# Designing a nanobody against a Brevibacillus DmmA-like protein

Target sequence: MQKQRCVLLVDAAGEPASHELRKQLSESNLPFEVHHVGKGSLGQPGLAELLSNQQIGTYLYVYTAWDLQKPLLRLAEEAGFSDDEMECRGFGPMSKQVYCSACQEMNEVQQELELFCDFCGIHLTVSDHFSKRLQAYLGYTSIQ

Starting nanobody: EVQLVESGGGLVQAGGSLRLSCVASGITLSGKEMAWYRQPPGNERDWVATIFDSSALYADSVKGRFTVSRDNAKNTLYLQMNSLEPEDTATYYCWDMENKIWGQGTLVTVSS

Predicted structure:
């Protein structure tokens, strides 16, 4: 309970979940602001300025479509937010990247835990390991 | 400038053991996802093992016989190969998954 105040970055995909979060924050007597964002917000200096001007004790929630998560995380990190000062949640359809260990090609899946590689056809199990460097889960072969 | 150099290959009898090394320069191995592959004569490169954090994944054909590890102080990746079989005969390569860099390979020949 070291949060002094909260800032919510929300788009249309995250809006439904943000209502439950706002309810929880109000019940905890935490002051909060809601800012609606979109892809157009990423090119404007106002969002970067907003994040850079936040006081110590500000906790950041990023509740958006999956494709806004990485750019907004980058902006927040550049503004000085650390991993323990924010919670990022993606909403809506998501394609995960899965690295094929057999042929080193990237595959896209939604929520599948297994797939056949689109490039070499081998059966892959999706590992729990997410590589930040590859921006992908590891796909490997195993006996089912 | 970035190089991966494998060594430790050679001729070994079936049932024997070898330890392969992959020394990195121009990059730091600590914390990186690294892999071993092998290319049998006349065949494609096959995945052998991937190391990440303190964990590893192995191909079914080598599970229980091969162990991948690293020594961060020496910037070196290892592959310990036990209970070698003639089917393990291949050129072994280390692979930097992030930078997409192969080593030059080291030949392992397992005779029956």
């Amino acid at each position: 309970m070291q949060k002094q105040r909260c800032v919510l970055l929300v788009d249309a995909a995250g809006e439904p979940a943000s209502h439950e979060l706002r309810k929880q924050l109000s019940e905890s007597n935490l002051p909060f602001e809601v800012h609606h964002v979109g892809k157009g917000s990423l090119g404007q200096p106002g969002l970067a300025e907003l994040l850079s001007n936040q006081q110590i004790g500000t906790y950041l929630y990023v509740y958006t479509a999956w494709d806004l998560q990485k750019p907004l995380l980058r902006l927040a990190e550049e503004a000085g937010f650390s991993d323990d000062e924010m919670e990022c949640r993606g909403f809506g359809p998501m394609s995960k990247q899965v690295y094929c260990s057999a042929c080193q090609e990237m595959n896209e899946v939604q929520q599948e835990l297994e797939l056949f590689c689109d490039f070499c056809g081998i059966h892959l199990t999706v590992s729990d390991h997410f590589s930040k460097r590859l921006q992908a889960y590891l796909g490997y072969t195993s006996i089912q | 400038e970035v190089q991966l150099v494998e060594s430790g290959g050679g001729l070994v009898q079936a049932g024997g053991s070898l330890r392969l090394s992959c020394v990195a320069s121009g990059i730091t191995l600590s914390g990186k996802e690294m892999a071993w592959y092998r290319q049998p004569p006349g065949n494609e490169r096959d995945w052998v093992a991937t190391i990440f954090d303190s964990s590893a994944l192995y191909a079914d054909s080598v599970k229980g016989r091969f162990t991948v590890s690293r020594d961060n102080a020496k910037n070196t990746l290892y592959l310990q190969m036990n209970s070698l079989e003639p089917e393990d005969t291949a050129t072994y390569y280390c692979w930097d998954m992030e930078n997409k860099i192969w080593g030059q390979g080291t030949l392992v020949t397992v005779s029956s």

The target is a Brevibacillus protein containing a dimethylamine monooxygenase subunit DmmA-like C-terminal domain. The site spans its loop around His129 and Arg133, the strand bearing Leu138 and Tyr140, and a patch at Tyr99, Ser101 and Gln104. The nanobody, numbered sequentially rather than by an antibody scheme, meets it with its CDR loops and framework.

Every structure and binding effect here comes from computation, not experiment. Each variant is built on and compared with the incumbent, the best design so far.

## Phe52Leu + Leu57Lys + Glu98Asp

In CDR2, Phe52 touches the target's His129 and Leu138, and Leu57 its Leu138 and Tyr140. In CDR3, Glu98 forms a salt bridge with the target's Arg133. What do these substitutions do?

Result: Predicted binding is reduced, and no reliable pose emerges. Losing a ring and adding charge beside the target's Leu138 may weaken hydrophobic packing.

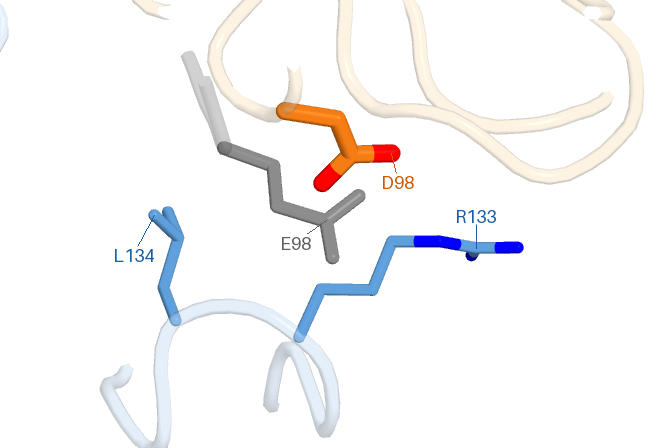
Glu98Asp near the target's Arg133 and Leu134, overlaid on the earlier pose, with the old side chain gray, the new one orange and target residues blue. Here and below, any dashes link polar atoms that lie close in one sampled model; the text goes by what most predictions agree on, which may be fewer bonds.

## Leu57Tyr

Leu57 rests against the target's Leu138 and Tyr140. How does an aromatic ring fare there?

Result: The predicted effect is negative. The binding geometry is uncertain, so contacts cannot explain why.

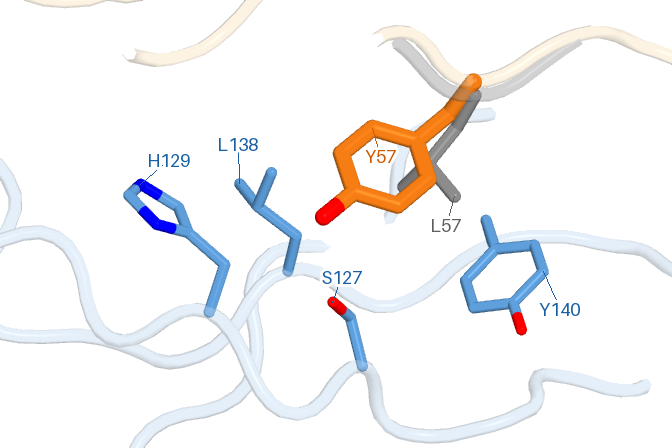
Leu57Tyr overlaid on the earlier pose, near the target's His129, Leu138 and Tyr140.

## Phe52Glu + Leu57Trp + Glu98Arg

Phe52 and Leu57 share the target's Leu138, while Glu98 pairs with its Arg133. What follows from changing bulk and charge together?

Result: The combination is predicted to be harmful and yields no dependable pose. Arg98 could repel the target's Arg133, and Glu52 probably suits a hydrophobic surface poorly.

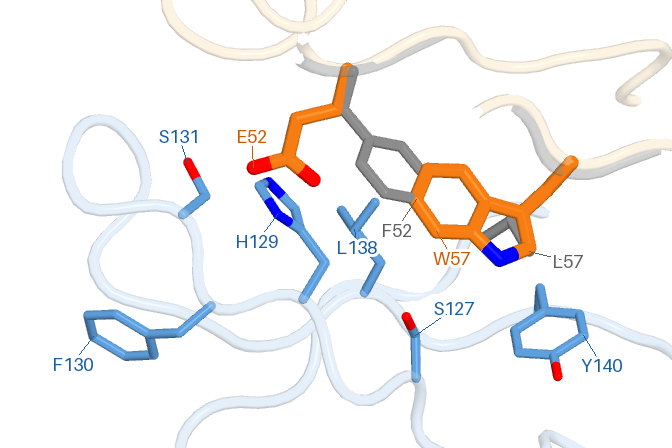
Leu57Trp and Phe52Glu overlaid on the earlier pose, near the target's His129, Leu138 and Tyr140.

## Glu33Asp + Phe52Trp + Leu57Tyr

Glu33, in CDR1, hydrogen-bonds to the target's His129 and Ser131, while Phe52 and Leu57 cover its Leu138. How do a shorter acid and larger CDR2 residues combine?

Result: They are expected to enhance affinity greatly, and this becomes the incumbent. Trp52 nestles among the target's Tyr99, His129, Ser131, Leu134, Ala136, Tyr137 and Leu138, hydrogen-bonding to the backbone of His129 and Ala136. Tyr57 keeps leucine's contacts, reaches the target's Ser127, and hydrogen-bonds to its Asp128 and His129. Asp33 retains the bond to the target's Ser131 and touches its Leu134.

Since Leu57Tyr alone is unfavorable, tyrosine seems to depend on its companions. The indole may anchor CDR2, though this variant cannot apportion credit.

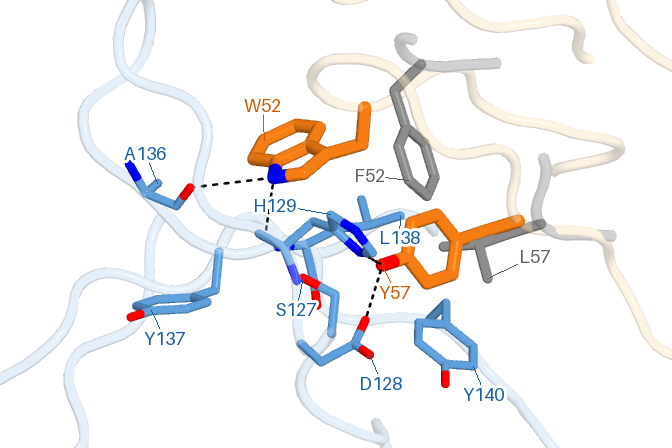
Phe52Trp and Leu57Tyr with the target's Asp128, His129, Ala136, Leu138 and Tyr140.

## Asp53Gly + Ser55Tyr + Tyr57Leu + Tyr58Asn

Within CDR2, Asp53 touches the target's Phe130, Ser55 bonds to its His129, Tyr57 to its Asp128 and His129, and Tyr58 grazes its Thr141. How does this rewrite compare?

Result: The predicted effect is negative. Tyr55 and Leu57 still touch the target but make no hydrogen bonds to it, and Gly53 and Asn58 have no lasting contact. The lost bonds are a plausible cause.

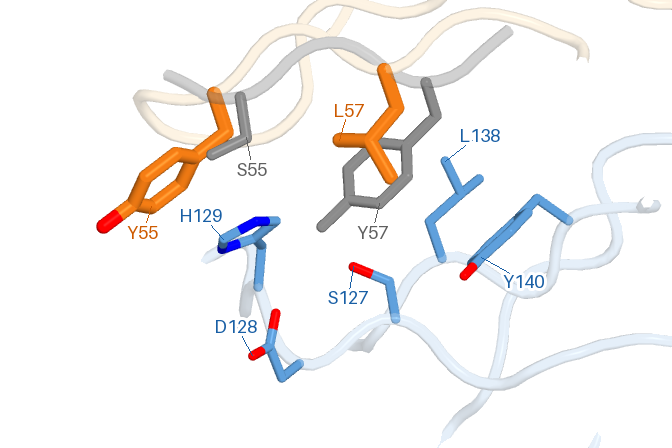
Tyr57Leu and Ser55Tyr with the target's Asp128, His129, Leu138 and Tyr140.

## Lys32Ala + Asp33Arg + Met97Glu

In CDR1, Lys32 lies against the target's like-charged Arg133, and Asp33 bonds to its Ser131. In CDR3, Met97 touches the target's Tyr99 and Leu134. What does redistributing charge do?

Result: Predicted binding is sharply reduced, with no trustworthy pose. Bulky, positive Arg33 and a carboxylate in methionine's hydrophobic setting may outweigh any relief from removing lysine.

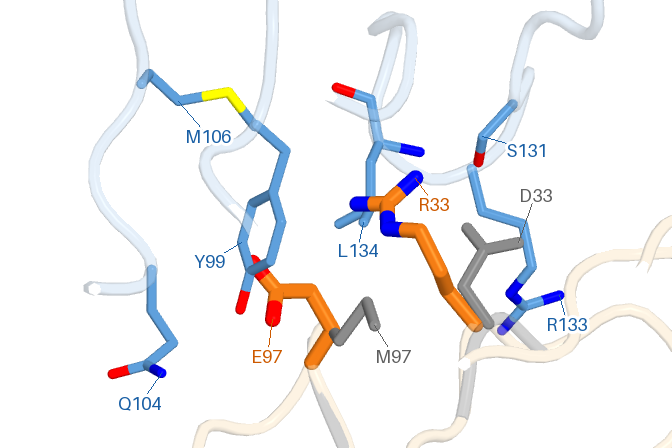
Asp33Arg and Met97Glu overlaid on the earlier pose, near the target's Tyr99, Ser131, Arg133 and Leu134.

## Asp33Tyr + Asp53Phe + Tyr57Asn

Asp33 meets the target's Ser131, Asp53 its Phe130, and Tyr57 its Asp128, His129, Leu138 and Tyr140. What if the rings sit at 33 and 53 instead of 57?

Result: This is expected to reduce affinity greatly, and the pose is unresolved. The new rings may crowd the target's loop, while Asn57 probably lacks tyrosine's reach.

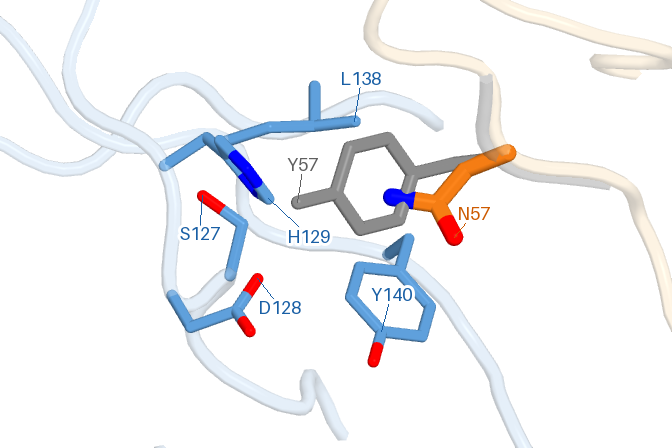
Tyr57Asn overlaid on the earlier pose, near the target's Asp128, His129, Leu138 and Tyr140.

## Gly31Leu + Asp33Asn + Ser55Thr + Tyr57Gly

Gly31, in CDR1, brushes the target's Arg133. Asp33, Ser55 and Tyr57 all hydrogen-bond to the target's Asp128–Ser131 stretch. How does this set perform?

Result: The predicted effect is strongly negative, without a credible pose. Removing the Tyr57 side chain is a likely contributor, though the other substitutions may matter too.

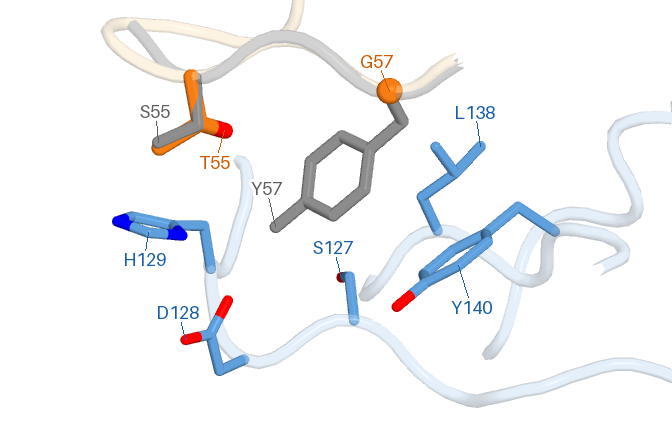
Tyr57Gly and Ser55Thr overlaid on the earlier pose, near the target's Asp128, His129 and Leu138.

## Trp52Tyr

Trp52 fills the space lined by the target's Tyr99, Ser131, Leu134 and Leu138. What happens with another polar aromatic?

Result: This lone substitution is predicted to be very harmful, leaving the pose uncertain. Tyrosine probably cannot reproduce the indole's broad shape or the placement of its hydrogen-bonding NH.

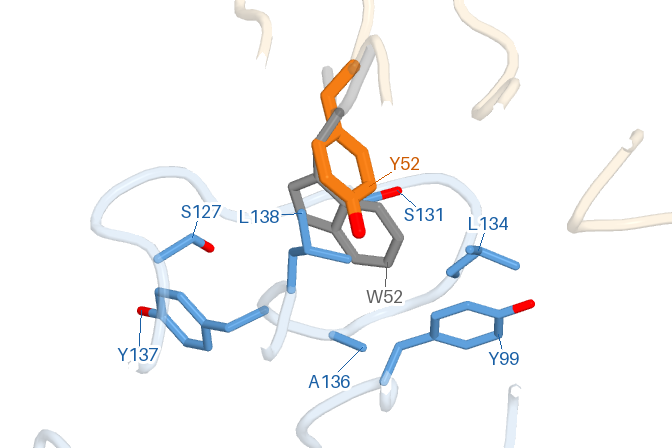
Trp52Tyr overlaid on the earlier pose, near the target's Tyr99, Ser131, Ala136 and Leu138.

## Tyr58Phe

Tyr58 only skims the target's Thr141. What does removing its hydroxyl do?

Result: Predicted binding is essentially unchanged, and the incumbent stays. Phe58 makes the same marginal contact, suggesting the hydroxyl matters little, although neighboring Tyr57 loses a hydrogen bond to the target's His129.

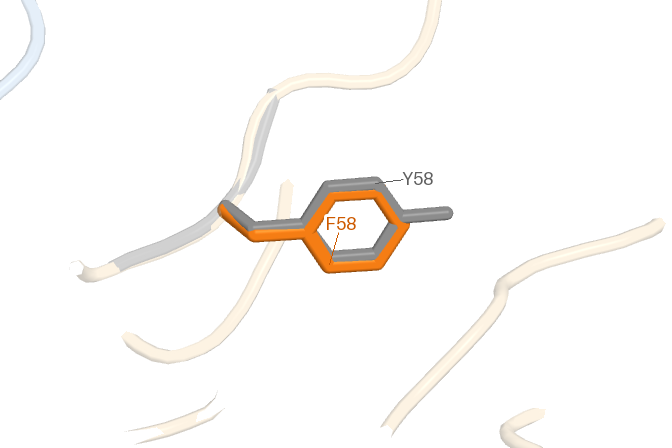
Tyr58Phe, with no target residue close enough to be drawn.

## Gly31Trp + Trp52Phe + Tyr57Gln + Met97Val

Gly31 borders the target's Arg133, Trp52 and Tyr57 share its Leu138, and Met97 touches its Tyr99 and Leu134. How does shifting bulk toward CDR1 play out?

Result: Predicted binding is greatly reduced, and no convincing pose is found. Replacing both central CDR2 aromatics probably costs much of their packing.

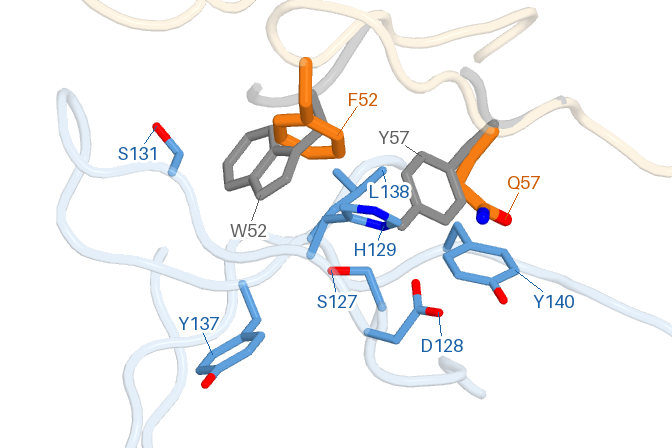
Trp52Phe and Tyr57Gln overlaid on the earlier pose, near the target's Asp128, His129, Leu138 and Tyr140.

## Gly31Asp + Asp33Met + Asp53Ile

Gly31 sits by the target's Arg133, Asp33 bonds to its Ser131, and Asp53 touches its Phe130. What comes of adding one acid and making two hydrophobic?

Result: The predicted effect is strongly negative, with no reliable geometry. Methionine cannot replace aspartate's hydrogen bonding, which may contribute.

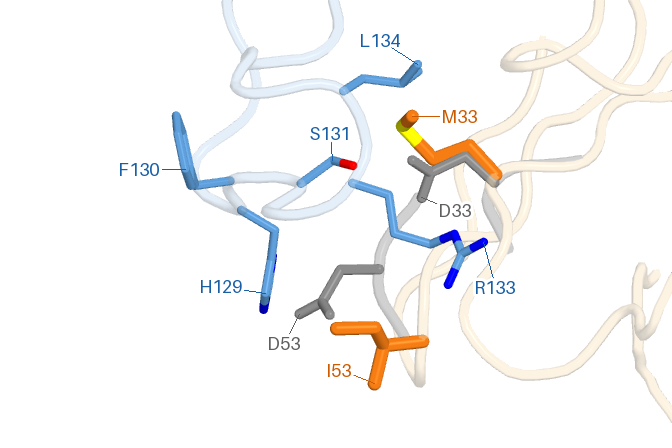
Asp33Met and Asp53Ile overlaid on the earlier pose, near the target's Phe130, Ser131 and Leu134.

## Trp95Phe

Trp95, in CDR3, hydrogen-bonds to the target's Tyr99 and leans on its Gln104. How does a smaller, nonpolar ring do?

Result: It is predicted to be helpful and joins the incumbent. Phe95 keeps the contact with the target's Gln104 but loses the hydrogen bond. The binder's Met97 now bonds through its backbone to the target's Tyr99, and the binder's Lys100 to the backbone of the target's Gln104. Glu98 replaces Met97 against the target's Leu134. The smaller ring may let CDR3 settle better.

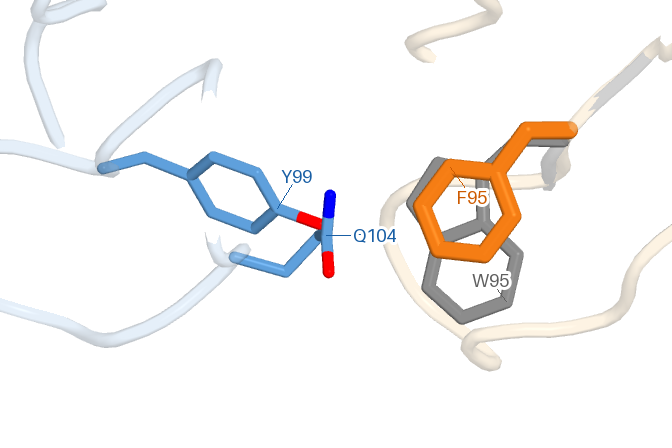
Trp95Phe with the target's Tyr99 and Gln104.

## Ser55Asn

Ser55 now touches the target's His129 without a hydrogen bond. What does an amide change?

Result: The substitution is predicted to be harmless but brings no clear gain, so it is not kept. Asn55 does bond to the target's His129, perhaps only replacing bonds to water.

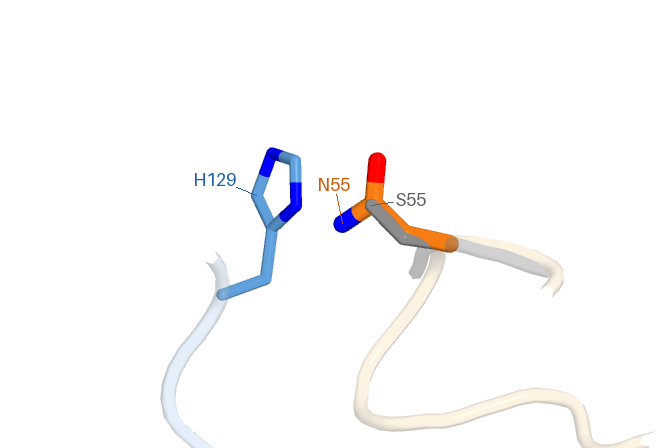
Ser55Asn with the target's His129.

## Lys32Arg + Ser54Asp + Ser55Asn + Ala56Thr

Lys32 adjoins the target's Arg133. In CDR2, Ser54 grazes the target's His129, Ser55 touches it, and Ala56 has no persistent contact. What do these changes amount to?

Result: Predicted binding is improved, making this the incumbent. Arg32 stays against the target's Arg133, Asn55 bonds to its His129, and Asp53 regains contact with its Phe130. Neither Asp54 nor Thr56 steadily touches the target. Ser55Asn alone is neutral, and the contacts do not clearly explain the gain.

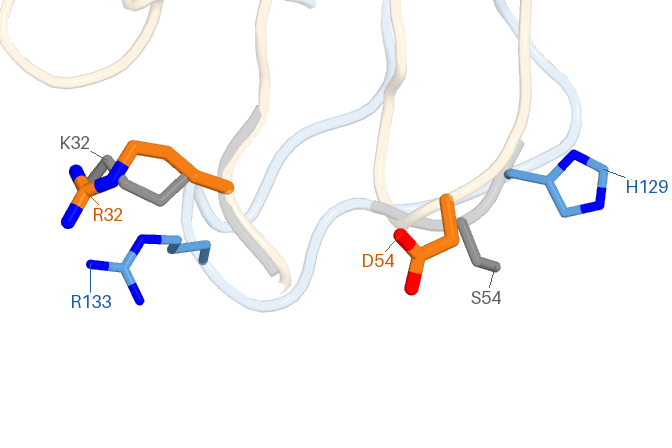
Lys32Arg and Ser54Asp with the target's His129 and Arg133.

## Trp52Val + Asn55Tyr + Glu98Asp

Trp52 bonds to the target's backbone at His129 and Ala136, Asn55 to its His129, and Glu98 pairs with its Arg133. How does this trio compare?

Result: It is expected to reduce affinity substantially. Val52 reaches only the target's His129 and Ser131, and Tyr55 makes no hydrogen bond. Asp98 preserves the salt bridge, so the vacated tryptophan pocket seems the likelier cause.

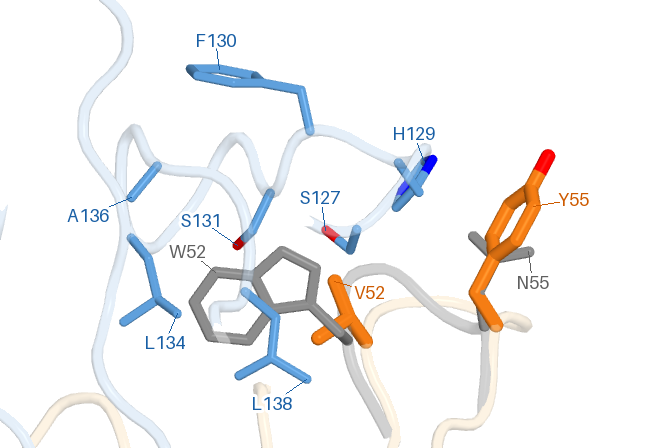
Trp52Val and Asn55Tyr with the target's His129, Ser131, Ala136 and Leu138.

## Trp52Phe + Asn55Ser + Thr56Ala + Tyr57Leu

Trp52, Asn55 and Tyr57 all hydrogen-bond to the target's His129, while Thr56 makes no stable contact. What happens when these revert to their starting residues?

Result: The predicted effect is strongly negative. Ser55 still bonds to the target's His129, but Phe52 and Leu57 cover less surface and make no hydrogen bonds. Asp33 and Phe95 remain, so they apparently cannot compensate.

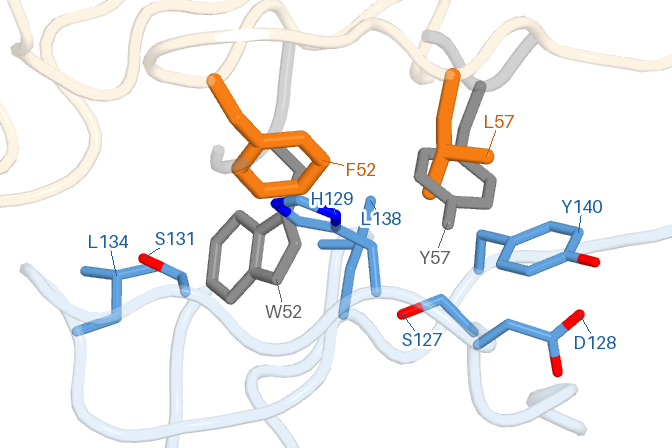
Trp52Phe and Tyr57Leu with the target's Asp128, His129, Leu138 and Tyr140.

## What this target wants from a binder

The best design carries Lys32Arg + Glu33Asp + Phe52Trp + Ser54Asp + Ser55Asn + Ala56Thr + Leu57Tyr + Trp95Phe. Its interface is confidently modelled, and its predicted binding is greatly improved over the start.

Final sequence: EVQLVESGGGLVQAGGSLRLSCVASGITLSGRDMAWYRQPPGNERDWVATIWDDNTYYADSVKGRFTVSRDNAKNTLYLQMNSLEPEDTATYYCFDMENKIWGQGTLVTVSS

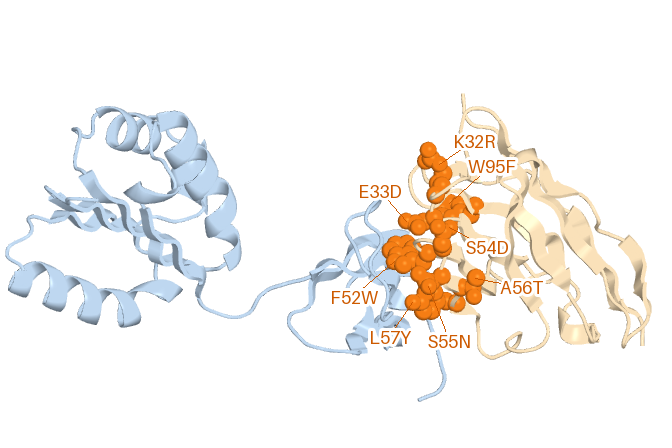
The final complex, target pale blue and binder pale orange, with side chains that differ from the start as orange spheres.

The predictions favor a CDR2 built on Trp52, which combines broad packing with bonds to the target's backbone. Alongside it they favor Tyr57, with its ring on the target's Leu138 and Tyr140 and hydrogen bonds to its Asp128 and His129. Small polar residues appear to suit positions 33, 53 and 55, facing the target's His129–Ser131 loop, while position 58 tolerates phenylalanine.

In CDR3, they favor phenylalanine over tryptophan at 95, and the best design retains Met97 against the target's Tyr99 and an acid at 98 for its Arg133. Framework residues Tyr37, Trp47 and Asp60 complete the interface but are never varied.

Above all, the predictions argue against replacing Trp52, even with tyrosine. Shrinking Tyr57, adding bulk at 33 and placing a positive charge at 98 also look risky, though that evidence comes only from combined substitutions.